# Mutating a nanobody against a TH1 domain-containing protein

The target was a eukaryotic TH1 domain-containing protein, possibly a single domain of a longer chain.

Target sequence: MSDELTEAFTNVTLNSEPAATEPPSAAGATDADKPSETTTMAFLGQKERRRSSAVKMFLGDYLSLASNANIIKVLARHRDQKITFSDIVVKINKRNKMQERILLLTEEAIYNIDPTNHKVKRRIALRELGGVRLSCLPDNFFCLHVPSEYDYLMVSNRKTEIVTKLMESYRELTGGDTLPVAFANTFDYRIDTDVYRDITFSEVEGGVSTQIFAKKKEPKNSRR

Starting nanobody: QVQLQESGGGSVQAGGSLTLSCAASGYTSSIDAMGWFRQAPGKENEGVAAIILSSGSTTYADSVKGRFTISRDNAKDTVYLRMNSLKPEDTAIYYCASLSIDRRKNPYIFYWGQGTQVTVSS

Folding the sequences together gives this model.
Amino acid sequence: MSDELTEAFTNVTLNSEPAATEPPSAAGATDADKPSETTTMAFLGQKERRRSSAVKMFLGDYLSLASNANIIKVLARHRDQKITFSDIVVKINKRNKMQERILLLTEEAIYNIDPTNHKVKRRIALRELGGVRLSCLPDNFFCLHVPSEYDYLMVSNRKTEIVTKLMESYRELTGGDTLPVAFANTFDYRIDTDVYRDITFSEVEGGVSTQIFAKKKEPKNSRR
Amino acid sequence: QVQLQESGGGSVQAGGSLTLSCAASGYTSSIDAMGWFRQAPGKENEGVAAIILSSGSTTYADSVKGRFTISRDNAKDTVYLRMNSLKPEDTAIYYCASLSIDRRKNPYIFYWGQGTQVTVSS
């Protein structure tokens, strides 16, 4: 039902506009949570040189999703106002597999969308975002801390723009609160109820080595 | 940039009628379409009726066709939703929406009203 109204809105303005959307690779999207006792995963990160980000224009909607009728229906269903960012990112899932996803930001939410069919996998209200964790090194990883569910480890060469847009939208949405952004070359993140991973970043020849370890069972009496 | 103010909600017996209105203010020359959405408890926001301001073309959800009529007064940037033959399943918060499109960049921008409650008792 909302589809008819959204398509009517779209028909006024989307006459033959070519969308410059690159379809992402069809990576397997198996998400069954199977934490292992010990899992070591290493990535050799590379970071392209950047000029000062203060003068670079952040383009925002890199996938031109504001012209996509299926995405506009998603916005209407959640009463979102506008897209502030879109791009393909890599999500590191619970099994340490890399999955391509559309990361879509609005003024109120973060969307994780399947790039092959535009199905929403997750919507995270910005009010539920607890912070962002970054390394101190020139890698492309960032981690969304979401206390109400679990954390999201992602990779994007546009992470500076993403974090900037999150901070701006969070401040506007909350009436001035500052989204926590923490820098550390070692931190943990949560992938399920009481299931954590450790990630460590280190400089090596050729870039940044990223290692992900499964945490072992918590000690008895897990509080201290 | 665009503010939307709804009015006309309330309670009515099944079979009754209500007319909602939505006045737009601010940068109203940018508005390409206006419409009504509704959200019942526990359900997703769904479209009800829309009007394209340049052409006057209208569309309706199947569940309201023949009962609801959207109309406009462009001199006042106001749209109306005349709801006839109301049913208990029409009970919802009704939101006015406008859609503006920056044709140079082709981004869609929705503006939303605060919502007005419509309650239809059996």

The site comprised two partly helical stretches of the target, roughly S2–L14 and A66–K82. Below, target residues are marked as such, and all others belong to the binder. All structures and outcomes came from computational prediction of the interface, not from measurement. Each candidate was compared with the parent sequence, the best design at that point.

## CDR3 and its neighbours

The first candidate carried N106→S/P107→L/Y108→L/F110→I. N106 had hydrogen-bonded to target S67, P107 had grazed target A66, Y108 had contacted target T10, A66, S67 and I72, and F110 had lain against target F9, I72, L75, A76 and Q81. With these mutations, the binder formed a stronger predicted interaction than the starting design, and it became the parent sequence.

L108 rested on target A66 and I72, while I110 met target L75 and kept the backbone hydrogen bond to target Q81. The pose shifted, bringing A50 and T59 onto target T10. Smaller aliphatic side chains may have allowed a better seating, though no mutation was tested alone.

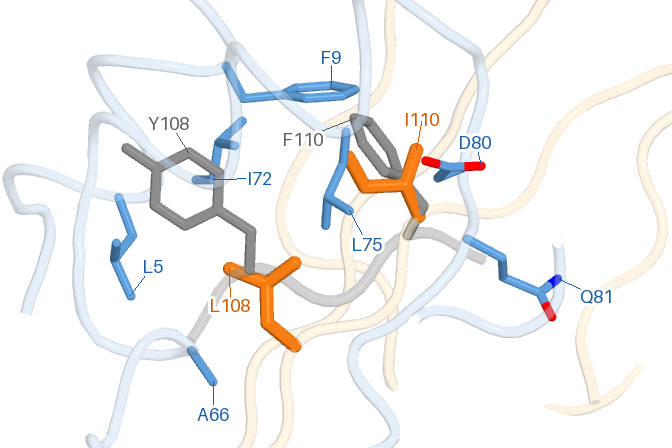
F110→I/Y108→L near target A66, I72 and L75, with old side chains gray, new ones orange and target residues blue. Only one of the repeated predictions is pictured each time, with dashes for its possible hydrogen bonds; a bond that most other predictions lack is treated as absent in the text.

S98→I replaced a serine that only brushed target F9. Next to the parent sequence, this variant was predicted to bind far worse. It could not be placed reliably, perhaps because a branched side chain crowded the base of CDR3.

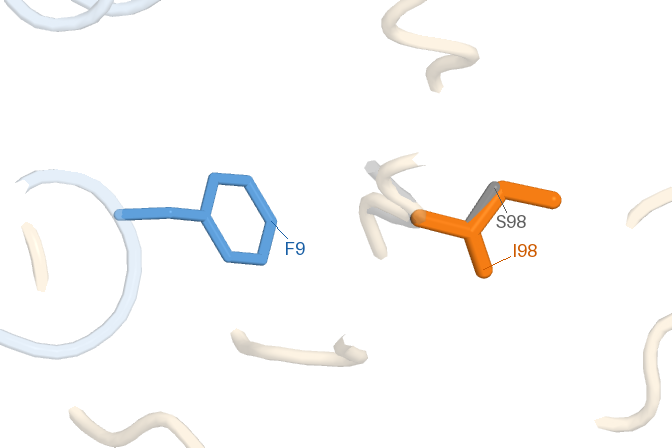
S98→I overlaid on the parent pose, beside target F9.

I52→L/L99→F/I110→Y changed residues touching target T6, target F9 and I72, and target L75 and Q81, respectively. In the prediction, the set seemed to hurt binding badly. No dependable complex emerged, and the two new rings may have been too bulky.

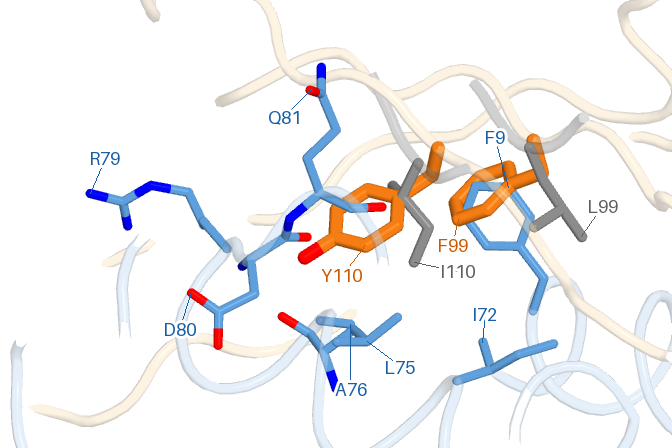
I110→Y/L99→F overlaid on the parent pose, near target F9, I72 and L75.

The binder was next altered by G35→R/L99→Q/S106→G. L99 had bridged target F9 and I72, whereas G35 had only skimmed target F9, and S106 target D61, A66 and S67. The modelled grip was greatly loosened. The binding mode was unresolved; placing charged or polar groups near target F9 was a plausible cause.

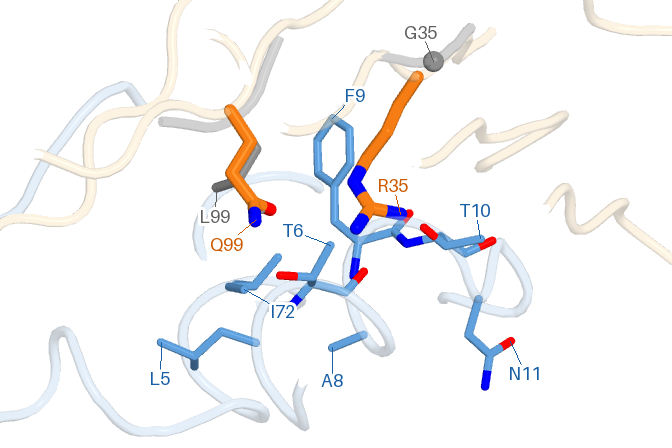
L99→Q/G35→R overlaid on the parent pose, near target F9 and I72.

L99→K changed that bridging leucine alone. Computed against the parent sequence, the outcome was negative for binding. K99 still reached target F9 but not target I72, and the shifted pose lost the hydrogen bond from T59 to the target T10 backbone. A charged side chain probably suited this nonpolar patch poorly.

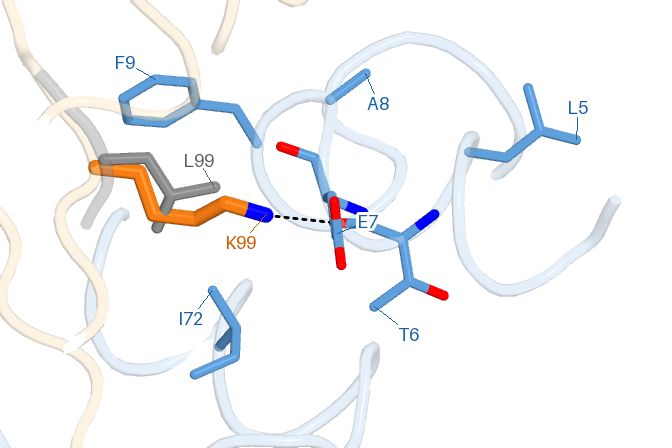
L99→K near target F9 and I72.

A97→V enlarged an alanine that sat against target F9. Carrying it, the binder formed a far weaker predicted interaction than the parent sequence. No trustworthy arrangement was found, suggesting little spare room beside the ring.

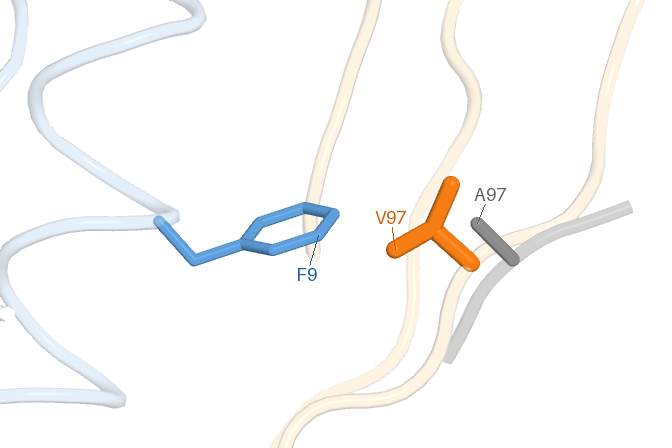
A97→V beside target F9.

## CDR2 and the CDR3 contacts with both helices

I51→H/I101→F/L108→H came next. I51 had grazed target T10, I101 had rested on target L5, and L108 on target A66 and I72. Relative to the parent sequence, the variant was expected to bind much worse. Its placement was uncertain; rings may have fitted poorly where aliphatic side chains had met the helices.

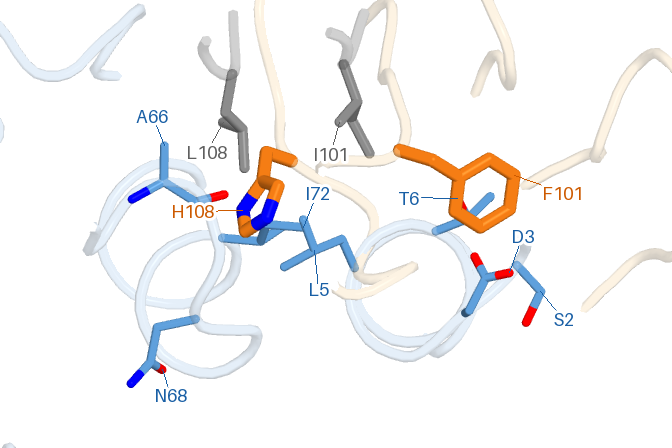
L108→H/I101→F overlaid on the parent pose, near target L5, A66 and I72.

In I52→S/S98→G/S100→R, I52 had leaned on target T6, S98 had brushed target F9, and S100 had lacked a consistent partner. In the prediction, the set seemed to help binding, and it was carried forward. S52 and G98 made only marginal contact, and R100 found no regular partner. I110 gained target I72, while R103 lost a salt bridge to target D3. These contacts did not clearly explain the gain.

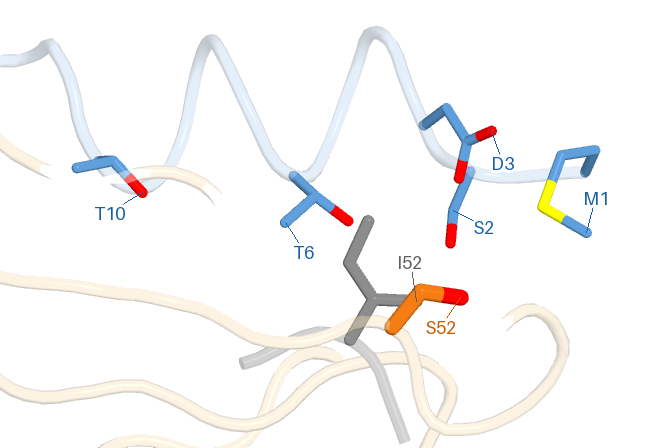
I52→S near target T6 and T10.

The new parent sequence was altered by L108→Y, at the leucine lying on target A66 and I72. Its predicted grip was sharply loosened. The complex could not be modelled with confidence. Tyrosine had occupied this position in the starting design, but apparently no longer fitted.

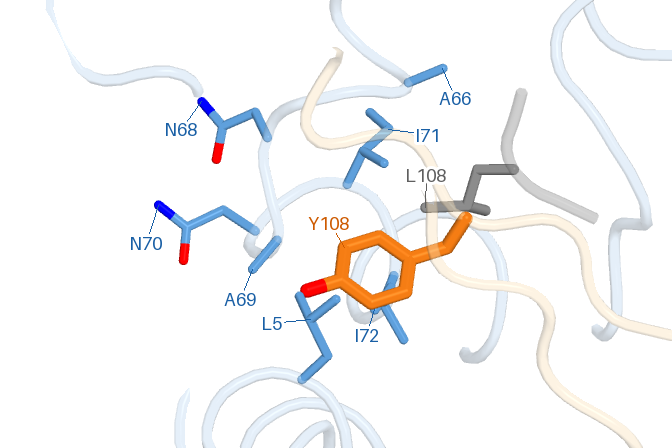
L108→Y overlaid on the parent pose, near target A66 and I72.

L108→F put a ring without the hydroxyl at the same contact. The computed outcome against the parent sequence was strongly negative for binding. F108 reached target A66, I71, I72 and L75, but the pose moved: I110 lost target I72 and L75, and E44 lost its packing against target R77. Together with the tyrosine result, this suggested that ring bulk disturbed neighbouring contacts.

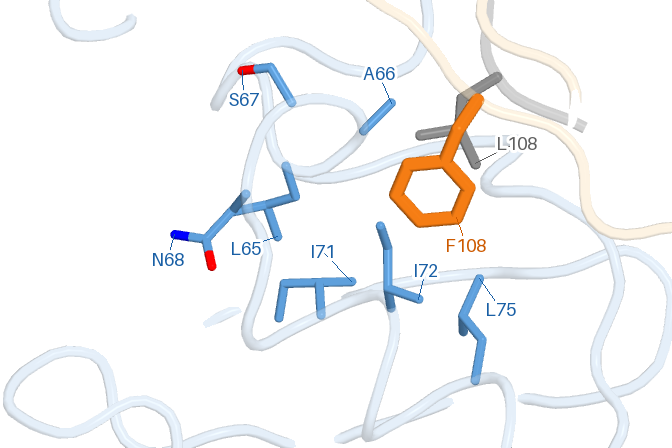
L108→F among target A66, I71, I72 and L75.

## The rim and the surface around target F9 and T10

S52→A/T59→H/S106→R changed T59, which lay against target T10, and two serines that skimmed target T6 and A66, respectively. With these mutations, the predicted interaction was far weaker than that of the parent sequence. No reliable pose showed why, though either larger side chain might have crowded the interface.

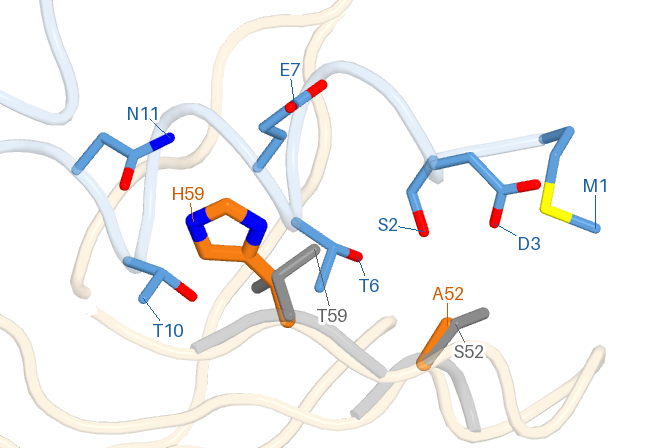
T59→H/S52→A overlaid on the parent pose, near target T6 and T10.

S106→G removed the side chain from a residue in slight contact with target A66. Next to the parent sequence, the variant was predicted to bind better, and it was kept. G106 still only grazed target A66, while I109 lost target K82 and I110 lost target I72. The contacts offered no explanation, but glycine may have eased the loop's turn. The earlier loss with G35→R/L99→Q/S106→G therefore probably arose from the other mutations.

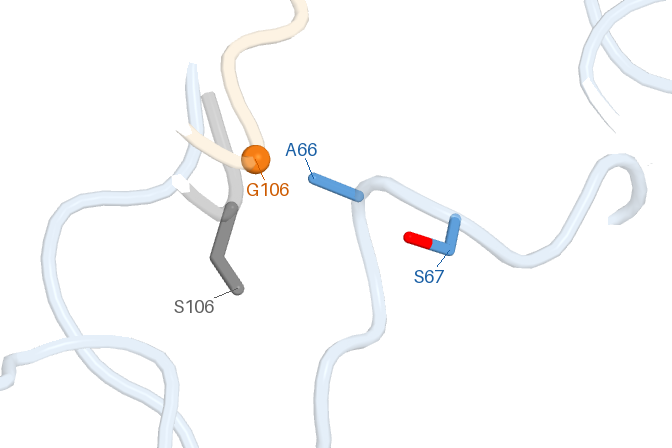
S106→G near target A66 and S67.

S52→G/T59→N/I101→E/G106→S followed. T59 had contacted target T10 and N11, and I101 target L5; S52 had lightly touched target T6 and T10, and G106 target A66. As modelled, the set seemed to hurt binding severely. No clear pose emerged. A carboxylate beside target L5 was one possible cause, inseparable from the other changes.

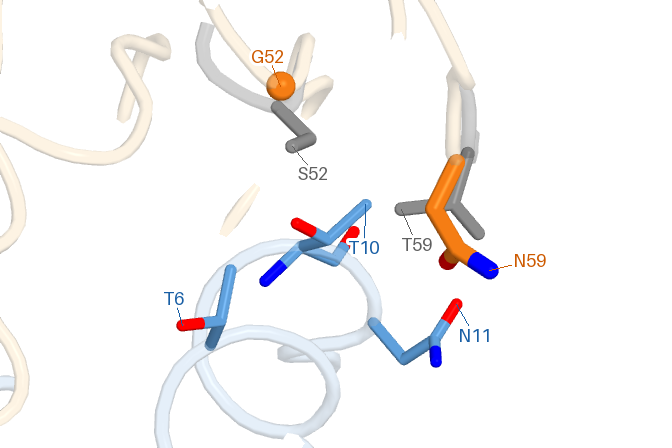
T59→N/S52→G overlaid on the parent pose, near target T6, T10 and N11.

The binder was then altered by A50→S, where alanine had rested on target T10. Its predicted grip stayed about the same, and the parent sequence was retained. S50 touched target F9 and hydrogen-bonded to target T10 and the target T6 backbone, while I110 regained target I72. The new bonds may only have repaid the cost of removing water from the hydroxyl.

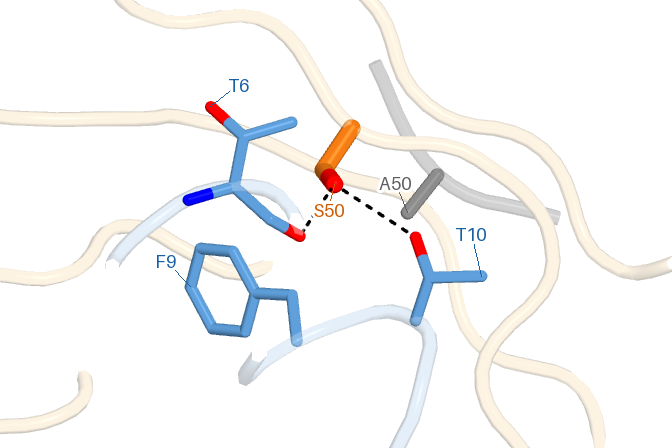
A50→S near target T6, F9 and T10.

A33→L/A97→I/I101→F enlarged two alanines touching target F9 and the isoleucine on target L5. Computed against the parent sequence, the outcome was heavily negative for binding. The binder had no convincing placement, consistent with the crowding inferred from A97→V.

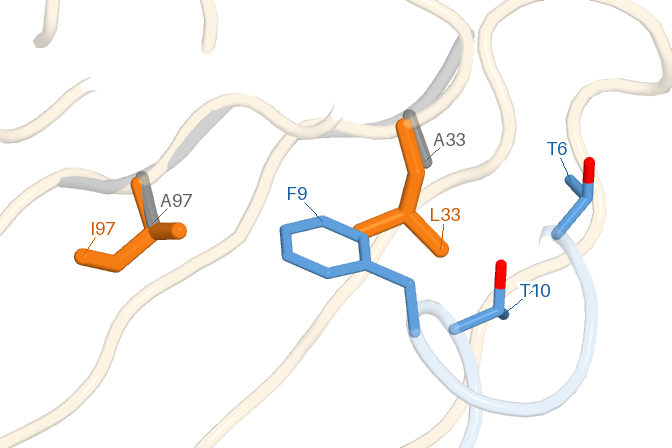
A33→L/A97→I overlaid on the parent pose, near target T6, F9 and T10.

## The whole interface

The best design carried I52→S/S98→G/S100→R/N106→G/P107→L/Y108→L/F110→I and was predicted to bind far better than the start, with a confidently modelled interface.

Final sequence: QVQLQESGGGSVQAGGSLTLSCAASGYTSSIDAMGWFRQAPGKENEGVAAISLSSGSTTYADSVKGRFTISRDNAKDTVYLRMNSLKPEDTAIYYCAGLRIDRRKGLLIIYWGQGTQVTVSS

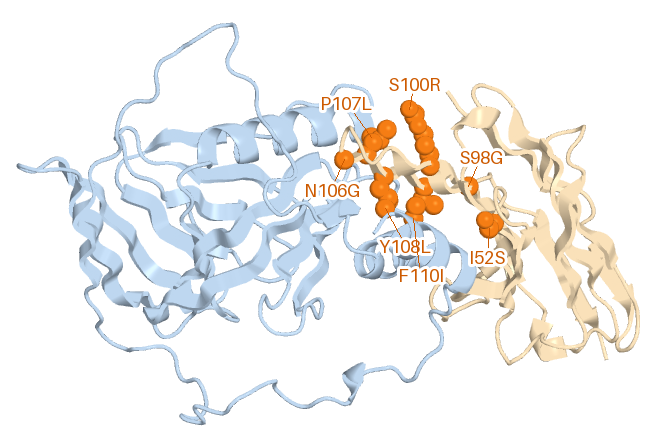
The final complex, with the target pale blue, the binder pale orange and side chains differing from the start as orange spheres.

The predictions favored small residues at A33 and A97 around target F9, and leucine at 99 spanning target F9 and I72. Aliphatic side chains also covered the helices: I101 on target L5, L108 on target L5, A66 and I72, and I110 on target L75, with a backbone bond to target Q81. Alanine or serine served at 50, T59 met target T10 and N11, and glycine was preferred to serine at 106.

The framework supplied further contacts, whose importance was not tested. F37 and W112 lay against target A76, E44 formed a salt bridge with target R77, Q39 and Y95 hydrogen-bonded to target R79, and N45 and W112 bonded to the target backbone.

The predictions argued against added bulk at 97 or 98, lysine at 99 and aromatic rings at 108. Rings at 99, 101 or 110 and charge at 35 or 101 also fared poorly, but were seen only alongside other mutations.